Q: What surface of the target does the binder cover?

A: The target is an archaeal ADP-ribose pyrophosphatase. The binder, a nanobody, covers several strands and the loops and short helices around them. Structures and effects on binding are all computed here, not measured.

Q: Here are the sequences, numbered sequentially along each chain rather than by an antibody scheme.

Target: MEHQRPRITAAVLVEKDGKFLLAERNKQNYNGYWVIPGGGVQFGETLKDAAVRELKEETNIDADIIKQICYKEIINVPGNYHSIVFYYLAKPKNNNIKAKGDVSQAKFFSIEEIKKLKIAESVELVLKEAGFWK

Starting nanobody: QVQLQESGGGLVQPGGSLRLSCAASGSISSIYSMGWYRQVPGKERELVATINNSGITNFADSARGRFTISRGNAKNTVYLQMNNLKPEDTAVYYCWSRDKGPDGLPTWGQGTQVTVSS

In silico complex, binder last:
Amino acid sequence: MEHQRPRITAAVLVEKDGKFLLAERNKQNYNGYWVIPGGGVQFGETLKDAAVRELKEETNIDADIIKQICYKEIINVPGNYHSIVFYYLAKPKNNNIKAKGDVSQAKFFSIEEIKKLKIAESVELVLKEAGFWK
Amino acid sequence: QVQLQESGGGLVQPGGSLRLSCAASGSISSIYSMGWYRQVPGKERELVATINNSGITNFADSARGRFTISRGNAKNTVYLQMNNLKPEDTAVYYCWSRDKGPDGLPTWGQGTQVTVSS
Repeated sequence: MEHQRPRITAAVLVEKDGKFLLAERNKQNYNGYWVIPGGGVQFGETLKDAAVRELKEETNIDADIIKQICYKEIINVPGNYHSIVFYYLAKPKNNNIKAKGDVSQAKFFSIEEIKKLKIAESVELVLKEAGFWK
Repeated sequence: QVQLQESGGGLVQPGGSLRLSCAASGSISSIYSMGWYRQVPGKERELVATINNSGITNFADSARGRFTISRGNAKNTVYLQMNNLKPEDTAVYYCWSRDKGPDGLPTWGQGTQVTVSS
């Protein structure tokens, strides 16, 4: 029996002019959530490289990482899910947004706009940790 | 996008069996785990069983020993075998998936009715 292990994931909060890049995931029958772009760390890949790669794959945005904001442990053993996610703050290098893969839309939002969206819990937490949430 | 389609619900007598199927389509490579929840009207959805990409399963106490969960040869189909059904198993059964993204976001199927009645 192989031992079950947590997933290691990385995500990046891209900030430009007081707005933040979010991506809409898992849209089906209007059930989609807006999230900070990110995904799994591949073997041999650093956390920062994974964050930037996932951002590019999901939104077509390149970004320069500024700092690590925080990490979060998402543990749901009954639901067969365990993820350790590392969040970074970054500035975009381009404005050519194009939603790809599992992302249906990607867009920059102000804090006021984010409060009106259906967001993953991590979005508010990370924005608070980074000092942007009022 | 991941879409989930349930089948196999219906009416069955107490003590009987049913096999539910859930077929995933779309961005199936983004699925981390799949499973089944059920909902009795007026109550919250409750976990029944889950299976992840490594084949590790989990069951609610009410299902343990009576239900089994398995995956089809392709990783895009999940089955719930329900044996020795009781009237209290009557519910809408929802296929459910959790994605590989950092937040593990859920996707829900439309549901299939299971009714256990004589």

What happens with leucine in place of the binder's Asn52 and aspartate in place of Thr57 in CDR2, plus glutamine for Gly101 and serine for Leu105 in CDR3?

A: The variant comes out far behind in the prediction. With no reliable pose, the cause is unclear. Originally, Gly101 and Leu105 make backbone hydrogen bonds to the target's Tyr81 and Asn26, respectively.

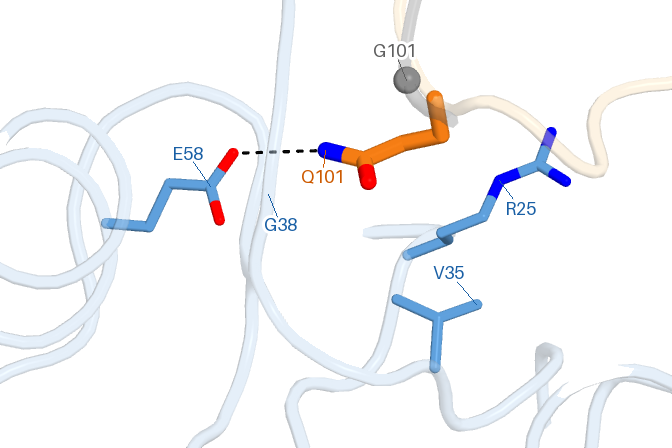
Glutamine in place of Gly101, with the target's Arg25, Val35, Gly38 and Glu58; close-ups show old side chains gray, new ones orange and target residues blue. In every panel, a dashed line is a polar contact in that particular model; the text goes by what most predictions agree on, which may be fewer bonds.

Q: And serine in place of Tyr32 in CDR1, with tryptophan for Lys100, serine for Leu105 and histidine for Thr107?

A: It ranks far lower, again without a dependable pose. Tyr32 originally rests against the target's Arg7 and Tyr81, and Leu105 against its Tyr33; serines may be too small to substitute.

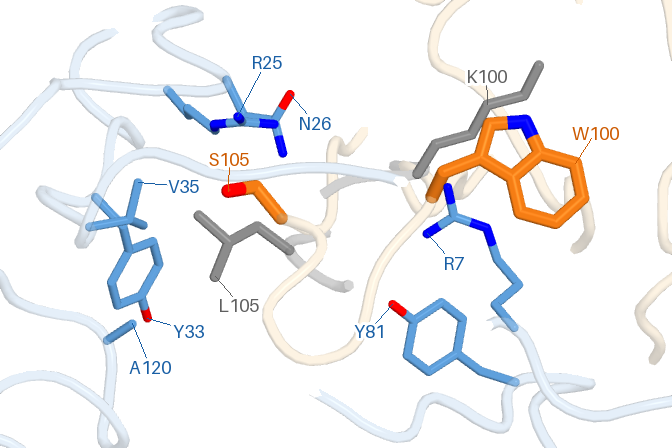
Serine in place of Leu105 and tryptophan for Lys100, overlaid on the earlier pose with the target's Arg7, Tyr33 and Tyr81.

Q: What about isoleucine in place of Arg98 in CDR3?

A: This comes out far ahead in the prediction and becomes the working design. Both side chains touch the target's Tyr81, but a compact hydrocarbon probably suits that spot better than a long, charged chain. Nearby, the binder's Leu105 gains packing against the target's Asn26, while Asp99 loses its hydrogen bond there.

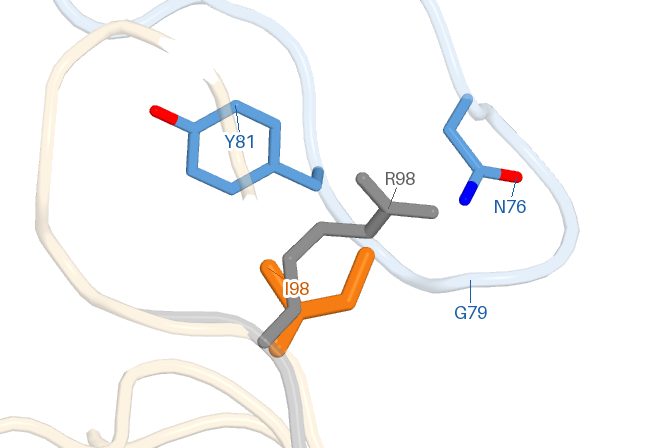
Isoleucine in place of Arg98, with the target's Asn76, Gly79 and Tyr81.

Q: How about phenylalanine in place of Tyr32, valine for Ile56 and proline for Gly101?

A: The variant ranks far lower. Its pose is too uncertain to interpret, though proline would restrict the backbone where Gly101 bonds to the target's Tyr81.

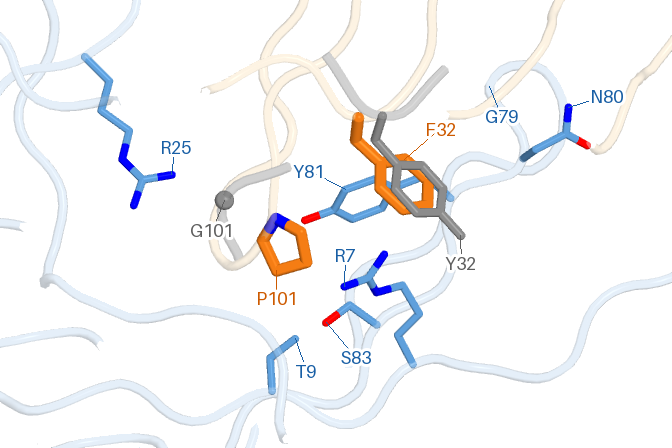
Proline in place of Gly101 and phenylalanine for Tyr32, with the target's Arg7 and Tyr81.

Q: Suppose phenylalanine in place of Tyr32 comes with aspartate for Thr50 and alanine for Pro102?

A: That falls far behind in the prediction. The binder shifts, with Phe32 now against the target's Glu121. Position 50 loses its hydrogen bond to the target's Pro78 backbone, and position 102 leaves a pocket formed by the target's Thr9, Gly38, Gly39 and Val85 for its Asn76. Alanine may be too small an anchor.

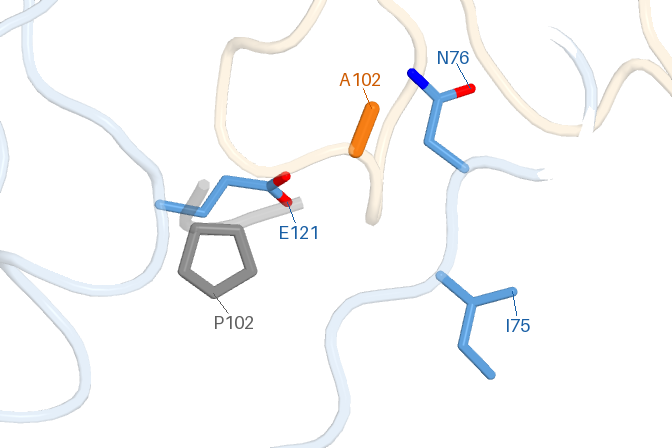
Alanine in place of Pro102, with the old binder overlaid on the new pose beside the target's Ile75, Asn76 and Glu121.

Q: What of tyrosine in place of both Asn58 and Lys100, with isoleucine for Leu105?

A: It ranks lower. Tyr100 adds packing on the target's Arg7, and Ile105 trades packing on the target's Asn26 for its Ala120. However, Tyr58 loses asparagine's hydrogen bonds to the backbone of the target's Val77 and Pro78, which may outweigh the gains.

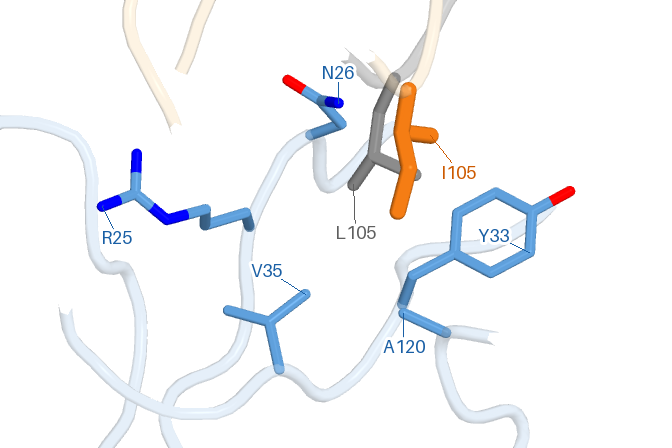
Isoleucine in place of Leu105, with the target's Asn26, Tyr33 and Ala120.

Q: And threonine in place of Ile28, tyrosine for Ile56, histidine for Pro102 and glutamate for Pro106?

A: This ranks higher, and all four swaps join the working design. His102 extends the pocket contacts to the target's Ala11 and Tyr87 and hydrogen-bonds to its Ile36 backbone, as proline's side chain cannot. Tyr56 adds a hydrogen bond to the target's Glu2 backbone. Thr28 and Glu106 make little or no contact, but no swap can be credited individually.

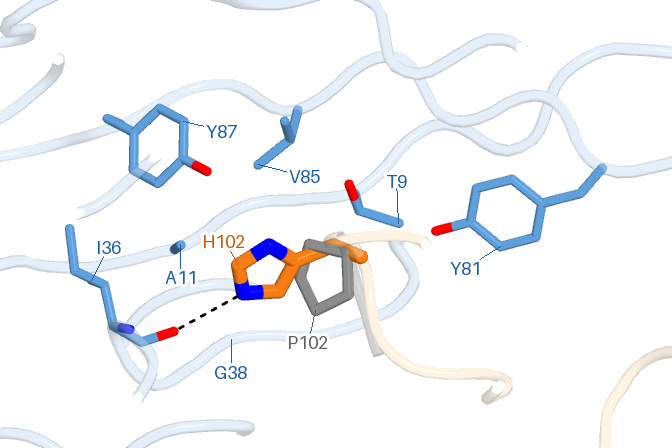
Histidine in place of Pro102, with the target's Thr9, Ala11, Ile36 and Tyr87.

Q: What about isoleucine in place of Thr50, serine for Gly101 and phenylalanine for Leu105?

A: The prediction puts it far behind. No trustworthy pose explains why, though isoleucine lacks a hydroxyl where Thr50 hydrogen-bonds to the target's Pro78 and Asn80.

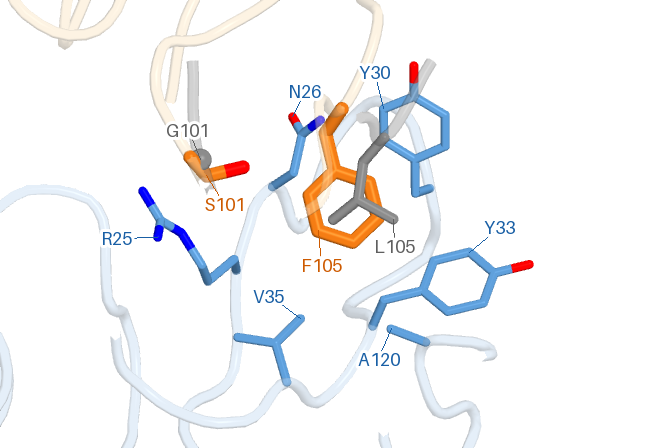
Phenylalanine in place of Leu105 and serine for Gly101, with the target's Arg25, Asn26 and Tyr33.

Q: How does phenylalanine in place of Tyr56 fare, with glutamate for Asp103, alanine for Gly104 and proline for Leu105?

A: It ranks far lower. Phe56 loses the bond to the target's Glu2. Glu103 keeps aspartate's hydrogen bond to the target's Ser122, but binder positions 102 through 104 lose their backbone bonds to its Tyr81, suggesting a distorted CDR3.

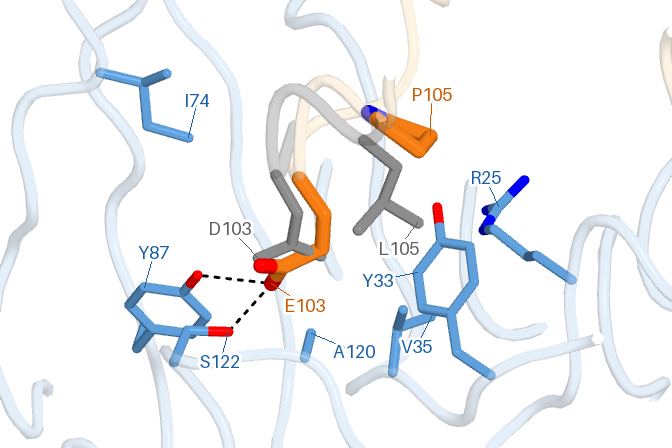
Glutamate in place of Asp103 and proline for Leu105, with the target's Tyr33, Ala120 and Ser122.

Q: And serine in place of both Thr50 and Lys100, with glycine for Ser54?

A: This variant comes out ahead in the prediction and is carried forward whole. Ser50 keeps only the bond to the target's Pro78, while the binder's Ser33 and Ile98 gain packing on its Gly79, perhaps through a closer fit. Ser100 gives up lysine's salt bridge with the target's Asp102 but hydrogen-bonds to its Arg25, possibly relieving crowded positive charges. Gly54 has no lasting contact.

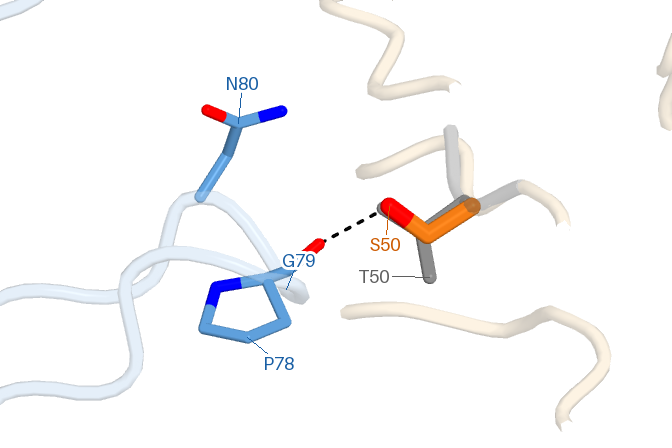
Serine in place of Thr50, with the target's Pro78, Gly79 and Asn80.

Q: What happens with tyrosine in place of both Asn52 and Trp96, and aspartate for Ser100?

A: It drops far behind in the prediction. Asp100 forms a salt bridge with the target's Arg25 but sits near its Asp102, where repulsion is likely. Tyr96 adds a bond to the target's Gly79, while Tyr52 loses asparagine's hydrogen bonds to its Gln4 and Asn80.

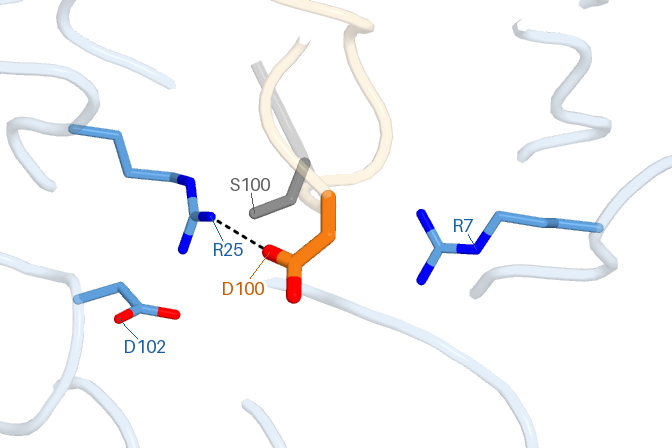
Aspartate in place of Ser100, with the target's Arg7, Arg25 and Asp102.

Q: And methionine in place of Tyr32, aspartate for Ile98 and threonine for Asp99?

A: That ranks far lower. No pose is convincing, so explanations are tentative: a charge returns to position 98, where isoleucine packs against the target's Asn76, Gly79 and Tyr81, and threonine cannot form Asp99's salt bridge with its Arg25.

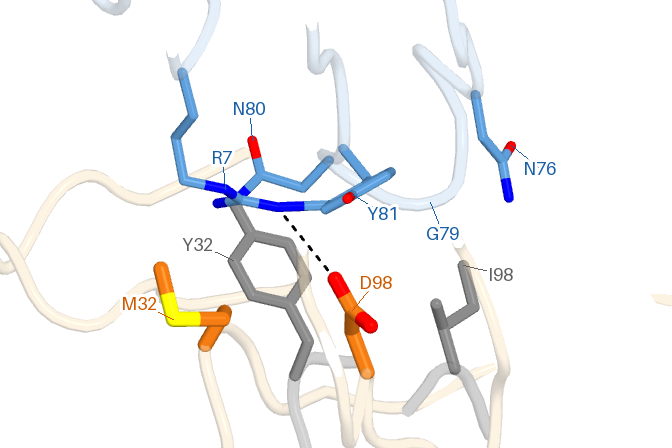
Aspartate in place of Ile98 and methionine for Tyr32, with the target's Asn76, Gly79 and Tyr81.

Q: What about arginine in place of the binder's Ser33, in CDR1?

A: This swap alone ranks far lower. Serine fits against the target's Gly79 and bonds to its backbone; arginine lies on its Asn80 instead. The binder's framework Tyr37 gains contacts, but Ser50 and Asn52 lose hydrogen bonds, suggesting that the bulk displaces CDR2.

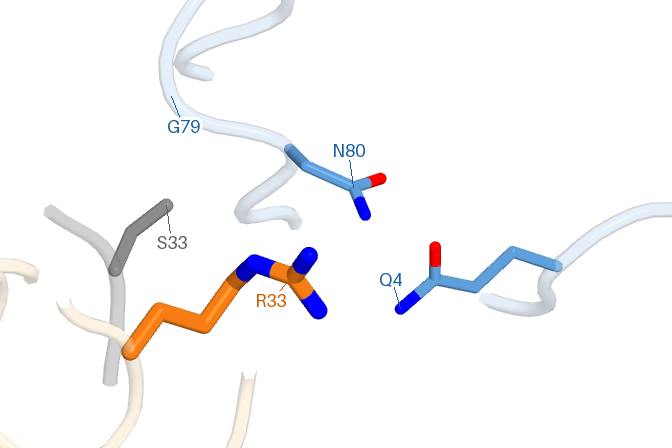
Arginine in place of Ser33, with the target's Gln4, Gly79 and Asn80.

Q: How about isoleucine in place of Tyr32, serine for Asn52, valine for Asn58 and serine for Glu106?

A: The variant comes out far behind in the prediction. All four positions lose hydrogen bonds to the target: 32 to Asn80, 52 to Gln4 and Asn80, 58 to Val77, and 106 to Asn76. New ones, including Ser106 to the target's Asn26, apparently do not compensate.

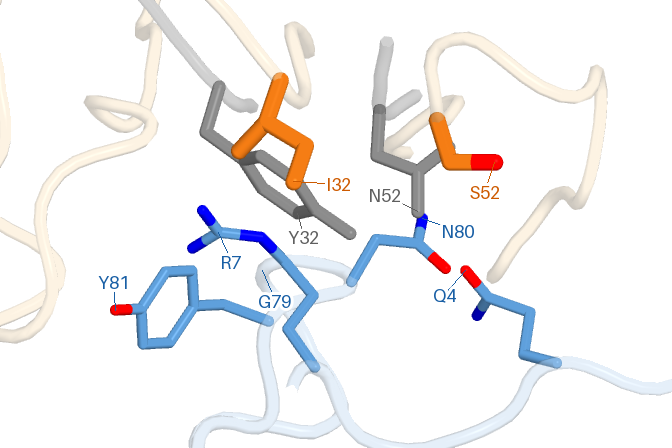
Isoleucine in place of Tyr32 and serine for Asn52, with the target's Gln4, Asn80 and Tyr81.

Q: And leucine in place of Asn58, isoleucine for Leu105 and valine for Thr107?

A: It ranks far lower. Leu58 packs more broadly but cannot make asparagine's bond to the target's Val77 backbone. Val107 reaches the target's Tyr30, while Ile105 loses its Ala120 contact. Added hydrophobic contact seems a poor trade here.

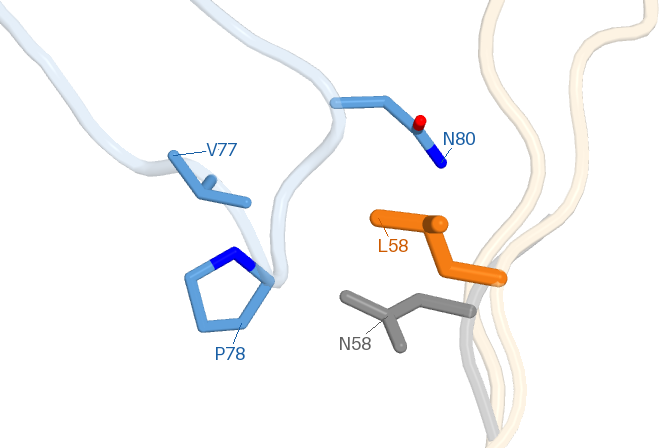
Leucine in place of Asn58, with the target's Val77, Pro78 and Asn80.

Q: What of arginine in place of Ser29, phenylalanine for Tyr32, serine for Tyr56 and tryptophan for Asp99?

A: The prediction leaves it far behind. Arg29 loses serine's bond to the target's Asp102, Phe32 the bond to its Asn80, and Trp99 the salt bridge with its Arg25. Ser56 bonds to the target's Gln4 rather than Glu2. The polar losses probably add up.

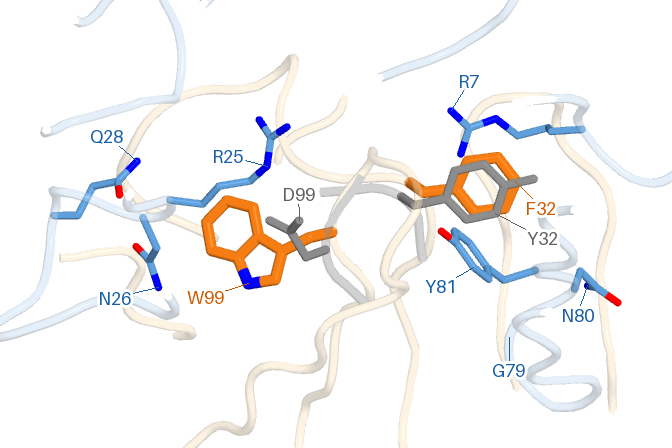
Phenylalanine in place of Tyr32 and tryptophan for Asp99, with the target's Arg25, Asn26 and Asn80.

Q: And asparagine in place of Tyr56?

A: It ranks about level, so the working design keeps tyrosine. Asn56 still packs on the target's Gln4 and Asn80, exchanging the Glu2 bond for a backbone bond to Asn80. Tyrosine's reach therefore seems dispensable.

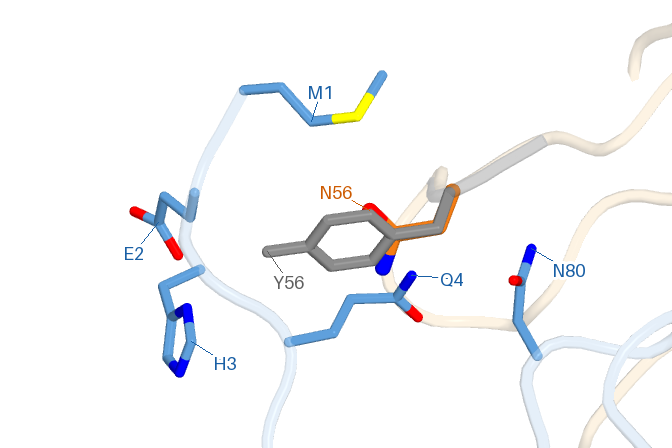
Asparagine in place of Tyr56, with the target's Glu2, Gln4 and Asn80.

Q: Which design is best overall?

A: The one carrying Thr28, Ser50, Gly54, Tyr56, Ile98, Ser100, His102 and Glu106. It ranks far higher than the start, with a confidently predicted interface.

Its sequence: QVQLQESGGGLVQPGGSLRLSCAASGSTSSIYSMGWYRQVPGKERELVASINNGGYTNFADSARGRFTISRGNAKNTVYLQMNNLKPEDTAVYYCWSIDSGHDGLETWGQGTQVTVSS

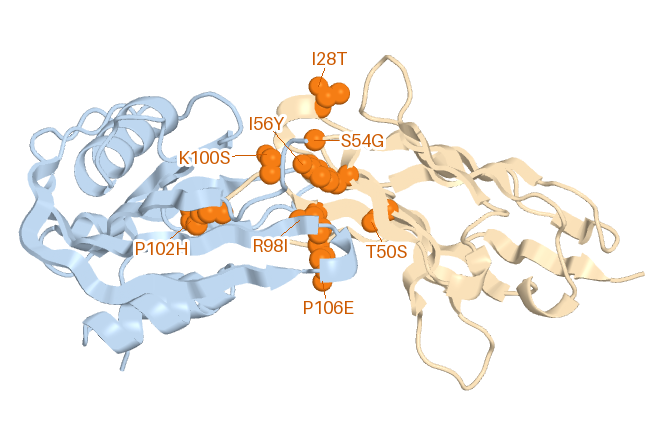
The final complex, with the target pale blue, the binder pale orange and side chains differing from the start as orange spheres.

Q: What does this target want from a binder?

A: Around the target's Val77 to Tyr81, the predictions favor a hydrophobic isoleucine at binder position 98, small serines at 33 and 50, and hydrogen bonds from Tyr32, Asn52 and Asn58. Position 56 accepts tyrosine or asparagine.

Elsewhere in CDR3, they favor histidine at 102 in the strand-lined pocket, aspartate at 99 and neutral serine at 100 facing the target's Arg25, Asp103 by its Ser122, and Leu105 against its Tyr33, with flexible glycines at 101 and 104.

The clearest things to avoid are arginines at 33 and 98, each tested alone. Every variant replacing Tyr32, Asn52, Asn58, Gly101 or Leu105 also ranks lower, but always alongside other swaps, so those cautions are less certain.